# Editing a minibinder against a Clostridium phosphoesterase

Target, a phosphoesterase from Clostridium: MKIGVLSDSHGNVTSIERAIKALEECNIIYHLGDYIRDLKLIKDRLGLPMIAIRGNCDLHSEGIKEVVERVEGVNIFLTHGDRYDVKFNLFKLRYKAMETNSSLVLYGHTHIGKIEKEEGIYYVNPGSVAEPRGSSKATIAIIEINEGVIKPELVEI

Starting binder, a 67-residue helical miniprotein: SRLEEDRAIFAEARERLSLEQFVRFLRANLGEDIYVPSPESLSGLSPEEQDRVLAEMERKWRERVAQ

Structure prediction before any mutation:
Amino acid sequence: MKIGVLSDSHGNVTSIERAIKALEECNIIYHLGDYIRDLKLIKDRLGLPMIAIRGNCDLHSEGIKEVVERVEGVNIFLTHGDRYDVKFNLFKLRYKAMETNSSLVLYGHTHIGKIEKEEGIYYVNPGSVAEPRGSSKATIAIIEINEGVIKPELVEI
Amino acid sequence: SRLEEDRAIFAEARERLSLEQFVRFLRANLGEDIYVPSPESLSGLSPEEQDRVLAEMERKWRERVAQ
């Protein structure tokens, strides 16, 4: 199972088109928010199953704010991250990861791509497709899950 | 405040997580330099002794976040 994860695309069509190129081999797409509506272009081009998470800039959206997905025996916690203060540290996410028995936590909001492993749990931020911050690059995450084995990777777009 | 929210989260974690989950949570937040007893070691203690050990872990966490 190959999961494409992107976040913080902010309506930038050019950046989304580059992300689509990198997502072509994926089986499912997760968008972690800001802006959920950017998924329309991705859906029209790829026709893949998709889950969208409401970000702090997705005003008046009917989208979900968080969810636990199960893929090949792995529980995955999906959030935009703004509700968990991820710009300061991961303390609140660590609790949610334990509470949900998740081995993979996907979050955004910081616009900084990052992969961390802690106590057997992966915390993956795909970065921003459109507006990377600091010295970071515009990225997505590609996550392979095979028989419970998780292999995350950041991919520059 | 964020400190009050974090303390409330810590208390909720103590109440709602299994002992194994809570030991993992402690290790993630205290780092490698602070020994956290195994779930097996803790489960062998009396309830009062277990509470004392876990209260000491919380105290060390509070010291760390206060810095």

The site centers on a helical stretch of the target bearing F88, F91, K92, R94, Y95, M98 and E99. Around it lie loop residues D85, N89, N101 and E119, and strand residues E118 and I121. The binder faces it mainly with helices 1 and 2. Below, residues numbered above 67 are always the target's, and the rest are the binder's.

Every structure and outcome here is a computed prediction, with no measured affinity behind it. Each design is compared with its parent, the best design up to that point.

## 1. D6E, I9T and R64K

In helix 1, D6 rests against target F91, and I9 against F91 and Y95. R64, in helix 4, has no stable target contact. Once these edits are introduced, the design becomes a tighter predicted binder and the new parent.

E6 keeps F91 and adds a hydrogen bond to N89, perhaps thanks to its longer reach. T9 touches both rings, and K64 stays off the target. The new bond may explain the gain, but no edit is tested alone.

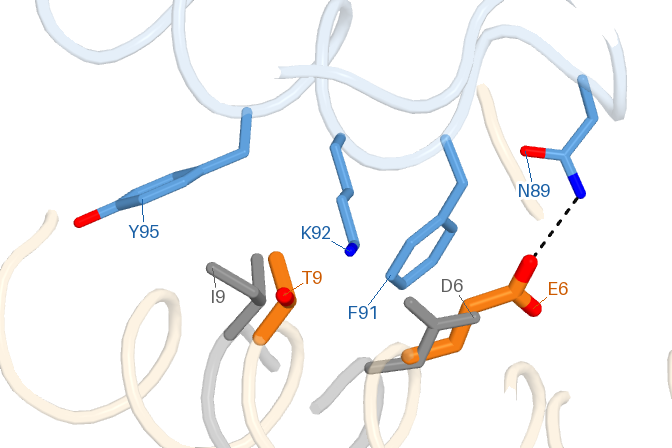
I9T and D6E with target N89, F91, K92 and Y95; close-ups show old side chains in gray, new ones in orange and target residues in blue. Here and below, any dashes link polar atoms that lie close in one sampled model; only those that persist from model to model count as bonds in the text.

## 2. E6K, E12M and R24F

E6 hydrogen-bonds to target N89, and E12 to Y95. On helix 2, R24 lies against M98 and bonds to the backbone of E119. Once these edits are made, the predicted interaction is badly undermined, and the parent stays.

No reliable binding mode emerges. Methionine and phenylalanine are poor substitutes for hydrogen-bonding groups, and lysine reverses a charge, so several losses may add up.

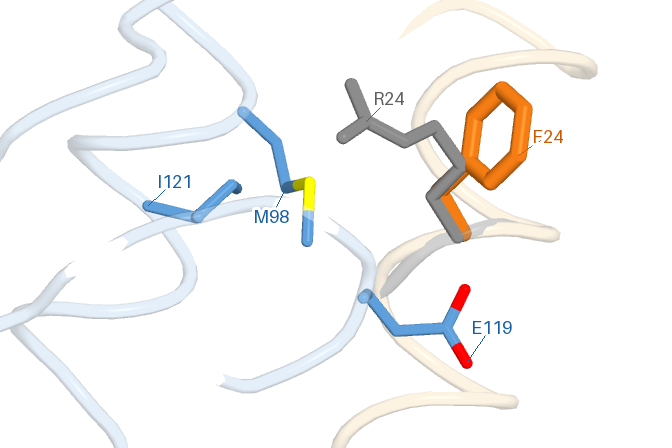
R24F with target M98, E119 and I121.

## 3. R2V and E5Y

Early in helix 1, R2 leans on target F88, while E5 forms a salt bridge with K92 and sits near the like-charged D85. When these edits are introduced, the predicted complex is much weaker, so both are dropped.

The binder's placement becomes uncertain. Tyrosine would remove any repulsion from D85 but also the salt bridge, and valine may be too short to reach F88.

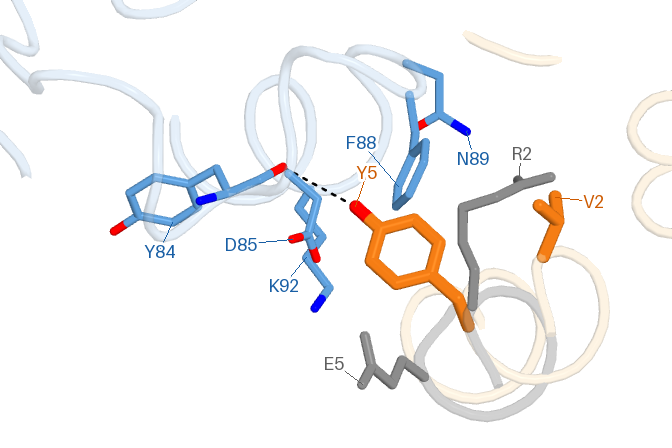
E5Y and R2V with target D85, F88, N89 and K92.

## 4. Q21L and R27L

On helix 2, Q21 hydrogen-bonds to target N101 and the backbone of M98, and R27 lies along E119. Looking at the two leucines, the predicted binding verdict is strongly unfavorable, and neither is kept.

The model finds no convincing fit. Leucine can neither replace glutamine's bonds nor complement an acidic neighbor, which suggests this edge needs polar partners.

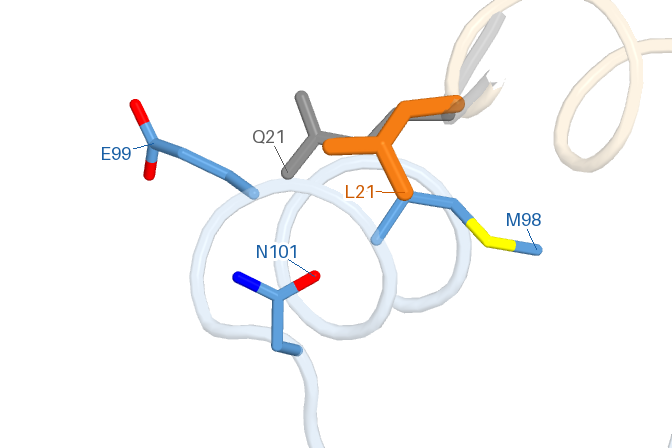
Q21L with target M98, E99 and N101.

## 5. E12L, R16W and A28V

E12 bonds to target Y95, R16 pairs with E99, and helix 2's A28 only grazes R94, E118 and E119. If the binder takes on these edits, its engagement will likely be severely impaired. The parent stands.

There is no dependable complex to inspect. Two polar interactions are given up, and the added bulk at 16 or 28 may be hard to accommodate.

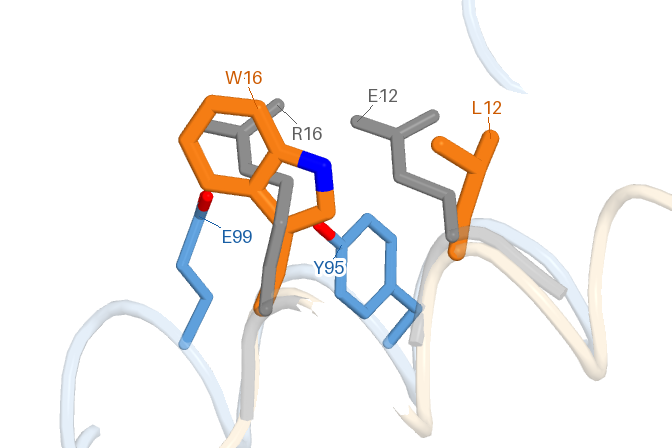
E12L and R16W with target Y95 and E99.

## 6. E5W and E6F

E5 pairs with target K92, and E6 bonds to N89 while touching F91. Once both aromatics are introduced, the design becomes a far weaker predicted binder and is set aside.

Its position on the target is unresolved. Rings might seem suited to F88 and F91, but they probably cannot make up for the two carboxylates.

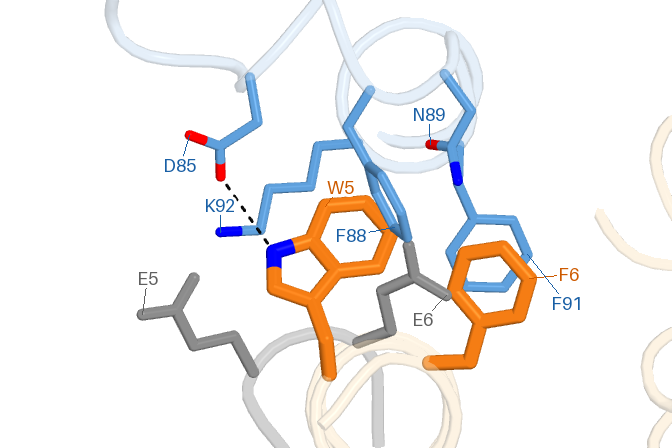
E5W and E6F with target D85, F88, N89, F91 and K92.

## 7. R2I, F25E and W61R

R2 touches target F88. F25, in helix 2, nestles among F91, R94, Y95 and M98, and helix 4's W61 meets F91. Once these edits are made, the modelled interaction is heavily undermined, and the parent is retained.

No trustworthy arrangement appears. Two rings give way to charges against a largely hydrophobic patch, where shedding their water would probably be costly.

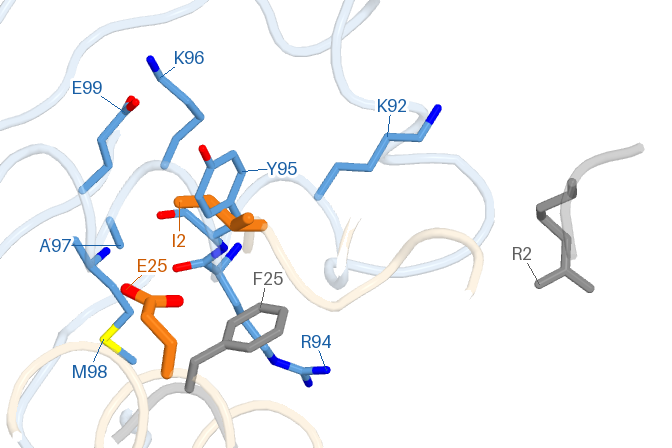
F25E and R2I with target R94, Y95, M98 and E99.

## 8. E6D, F10L and R27D

E6 bonds to target N89, helix 1's F10 touches F91, and R27 contacts E119. When these edits are introduced, the computed complex is far weaker, and none carries forward.

The binder has no clear placement. D6 restores the starting residue, which lacked the N89 bond, and D27 may be repelled by E119. The part F10L plays cannot be separated.

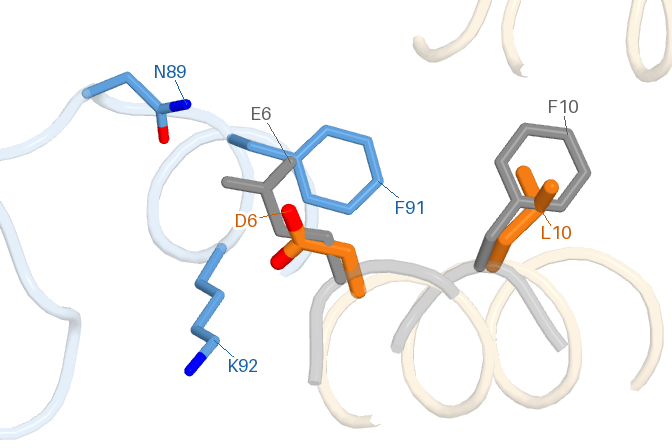
E6D and F10L with target N89, F91 and K92.

## 9. F10L and A13E

F10 contacts target F91, and one helical turn later A13 sits against Y95. Looking at this pair, the predicted verdict is very unfavorable, so the parent remains.

The docking is again uncertain. A glutamate may be too large and too polar for the space where alanine's methyl meets the tyrosine.

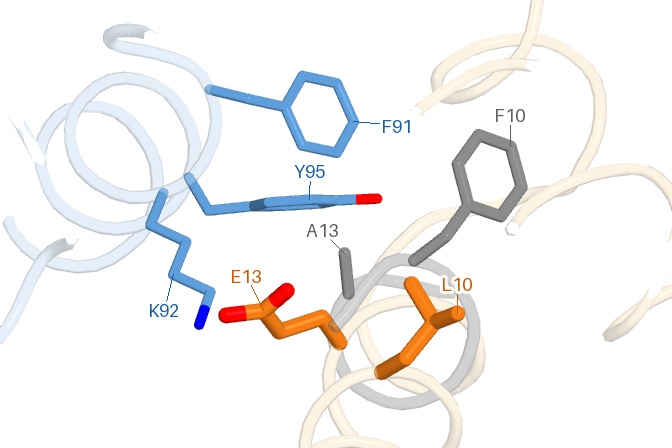
A13E and F10L with target F91, K92 and Y95.

## 10. E6Q, F10H and R27L

E6 and F10 both touch target F91, E6 also bonds to N89, and R27 meets E119. If the binder takes on these edits, its engagement is expected to be greatly impaired, and they are discarded.

The prediction settles on no firm geometry. Glutamine could still hydrogen-bond, so the cause may lie in its missing charge, a more polar ring by F91, or the lost arginine.

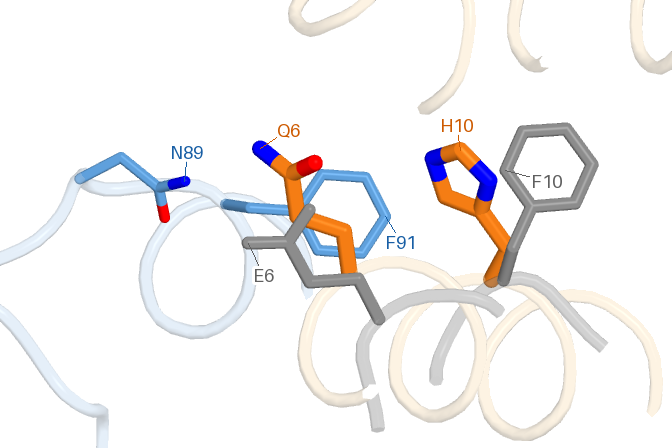
E6Q and F10H with target N89 and F91.

## 11. E12L and N29L

E12 bonds to target Y95. N29, on helix 2, touches F91 and bonds to R94. Once the leucines are introduced, the design is predicted to be neither a tighter nor a weaker binder. The parent is unchanged.

L12 rests on Y95 and L29 on F91. Both hydrogen bonds disappear, as does the salt bridge from R16 to E99. Hydrophobic contact may compensate, or these bonds may contribute little. E12L alone probably does not explain design 5.

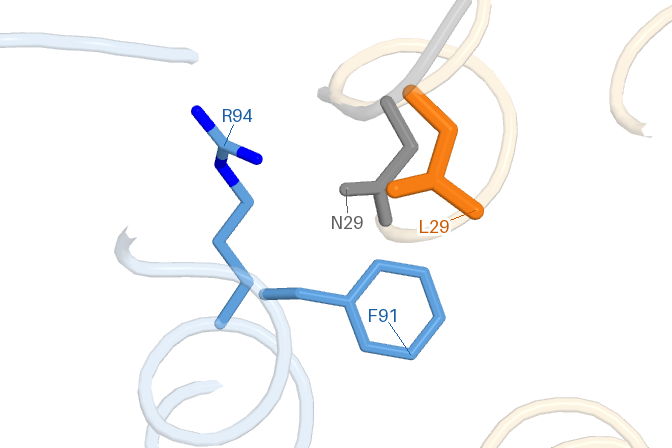
N29L with target F91 and R94.

## 12. E12D, R24H and A28T

E12 bonds to target Y95, R24 spans M98 and the E119 backbone, and A28 brushes R94, E118 and E119. Once these edits are made, the predicted interaction is sharply undermined, and all are dropped.

No credible binding mode results. Since position 12 can tolerate change, suspicion falls on histidine's shorter reach at 24 or threonine's branching at 28.

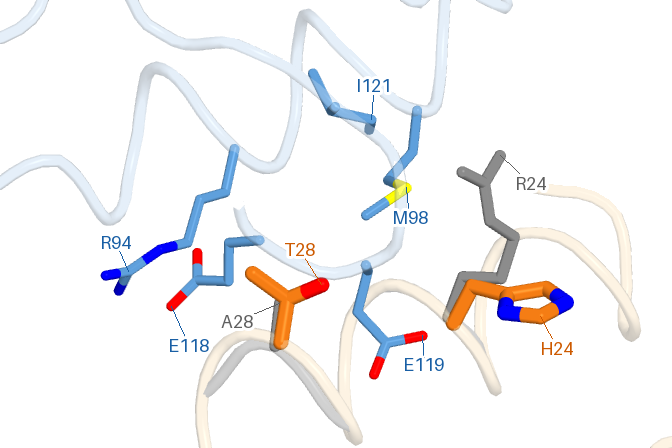
R24H and A28T with target R94, M98, E118, E119 and I121.

## 13. L17Y and A28H

L17, in the loop between helices 1 and 2, fits against target Y95, M98 and E99. A28 lies just within reach of R94, E118 and E119. When these edits are introduced, the modelled complex is much weaker, and the parent holds.

The fit cannot be established. Both edits add rings close to the target, so crowding is plausible.

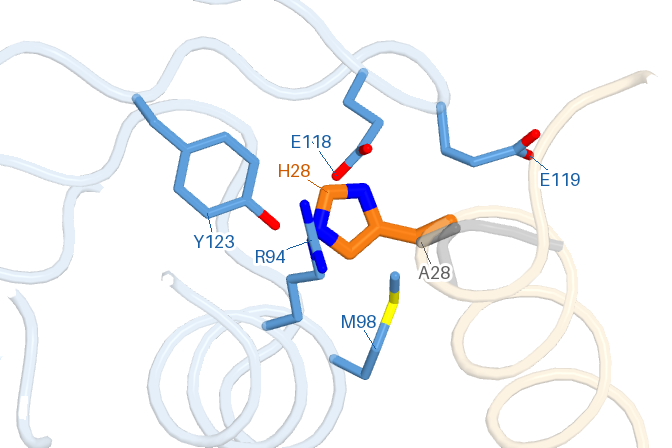
A28H with target R94, M98, E118 and E119.

## 14. R16K, N29S and E56D

R16 forms a salt bridge with target E99, and N29 touches F91 and bonds to R94. E56, in helix 4, has no lasting target contact. Looking at these edits, the predicted verdict is favorable, and this becomes the parent.

K16 only skims Y95, S29 only skims F91 and R94, and D56 stays clear. Meanwhile, A28 now packs against R94. A smaller residue at 29 may let helix 2 settle closer, though that edit is not isolated. The E99 bridge appears dispensable.

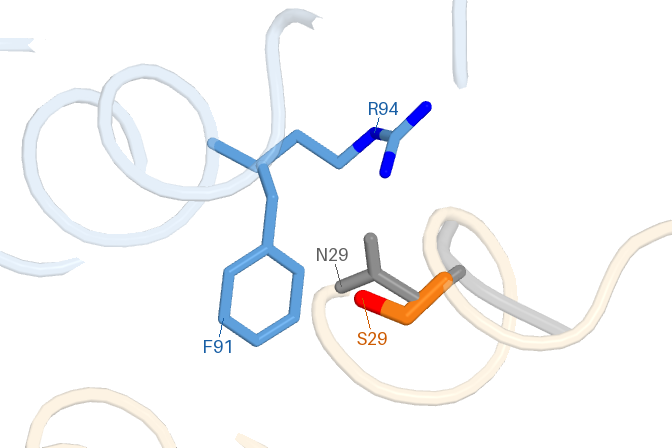
N29S with target F91 and R94.

## 15. Y35P and S43K

Neither Y35, in a loop, nor S43, in helix 3, contacts the target consistently. If the binder takes on these edits, its engagement will likely be enhanced. Both enter the parent.

P35 and K43 also stay off the target, so their contacts do not explain the gain. Proline might stiffen the loop, and lysine generally suits helices better than serine.

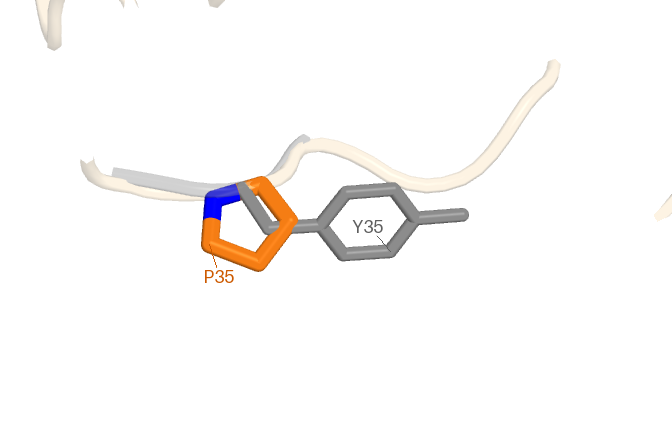
Y35P, with no target residue close enough to be drawn.

## 16. T9I and F10L

T9 now touches target F91, K92 and Y95, while F10 touches F91. Once these edits are introduced, the design becomes a weaker predicted binder, and the parent stays.

I9 keeps the same neighbors, but L10 loses steady contact. R24 gains packing against E119, while E6 loses its N89 bond and F25 its M98 contact. The larger isoleucine may nudge helix 1, since the starting design also has I9 and lacks that bond.

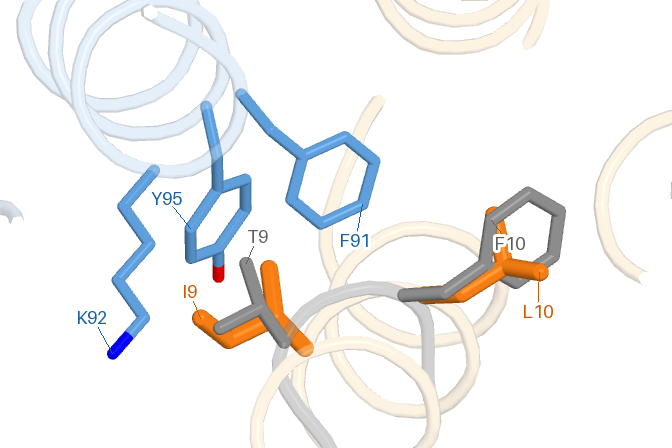
T9I and F10L with target F91, K92 and Y95.

## 17. E5V, E12L and A28E

E5 pairs with target K92, E12 bonds to Y95, and A28 packs against R94 and E118. Once these edits are made, the computed interaction is severely undermined, so none is kept.

No well-defined complex forms in the model. Valine forfeits the salt bridge, and E28 would bring bulk and negative charge beside E118 and E119. Either could be responsible.

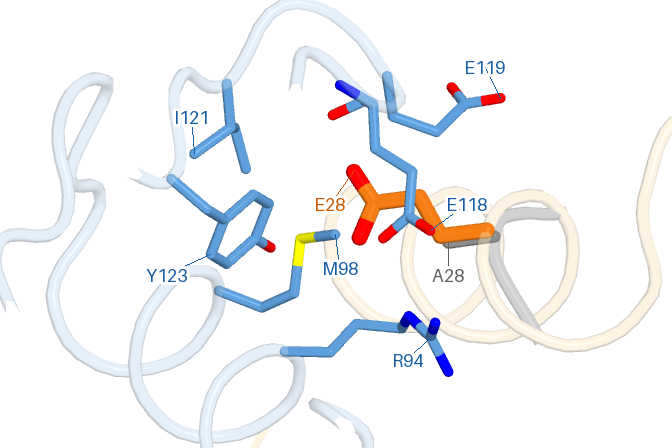
A28E with target R94, M98, E118 and E119.

## 18. T9I, R27E and S29N

T9 touches target F91, K92 and Y95, R27 lies along E119, and S29 hydrogen-bonds to R94 in this parent. When these edits are introduced, the predicted complex is far weaker, and the parent remains.

The binder's placement is unreliable. I9 and N29 both occur in the starting design, which makes the charge reversal beside E119 the leading suspect.

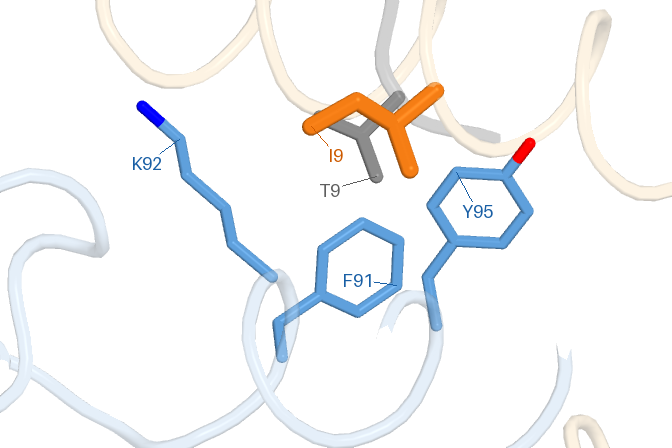
T9I with target F91, K92 and Y95.

## 19. F10L, V23Y and V36T

F10 touches target F91. V23, in helix 2, and V36, in a loop, have no regular target contact. Looking at these edits, the predicted verdict is favorable, and all three carry forward.

L10 only grazes F91, and Y23 and T36 stay off the target. R24 gains packing and a salt bridge with E119, while F25 loses M98 and A28 loses E118. The bridge may help, but no single edit can be credited. F10L's mixed history suggests that its companions matter.

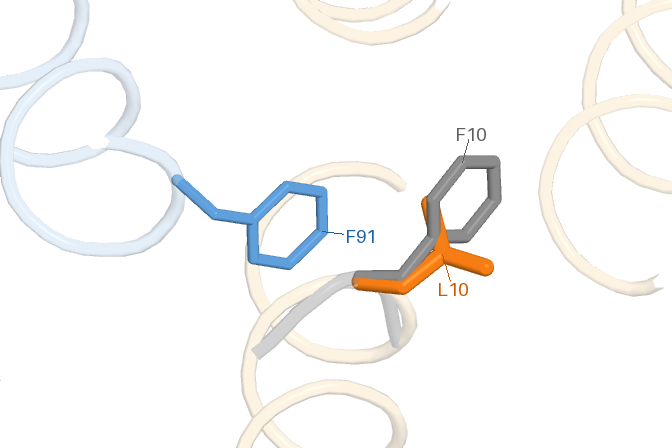
F10L with target F91.

## What this target wants

The best design overall is design 19: SRLEEERATLAEAREKLSLEQFYRFLRASLGEDIPTPSPESLKGLSPEEQDRVLADMERKWREKVAQ

It carries D6E, I9T, F10L, R16K, V23Y, N29S, Y35P, V36T, S43K, E56D and R64K. Its modelled interface is confident, and it is predicted to bind far better than the start.

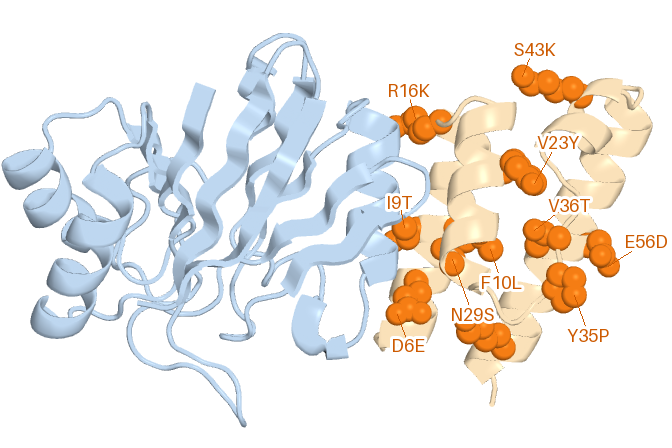
The final complex, with the target pale blue, the binder pale orange and side chains that differ from the start as orange spheres.

Because the edits come in groups, the lessons for each position are inferences. The predictions favor a hydrophobic center, with binder F25, W61 and L17 covering target F91, Y95 and M98 between them. Small residues suit the spots close to this patch: threonine at 9, alanine at 13 and 28, and serine at 29.

Around that center, they favor long polar side chains. On helix 1, R2 lies on target F88, E5 pairs with K92, and E6 bonds to N89. On helix 2, Q21 bonds to N101 and the M98 backbone, while R24 and R27 both form salt bridges with E119. Positions 10, 12 and 16 look more forgiving, accepting leucine, leucine and lysine respectively in some combinations.

The predictions argue against trading those polar anchors for hydrophobic residues, putting charges in the center, placing acids beside E119, or enlarging A13 or A28.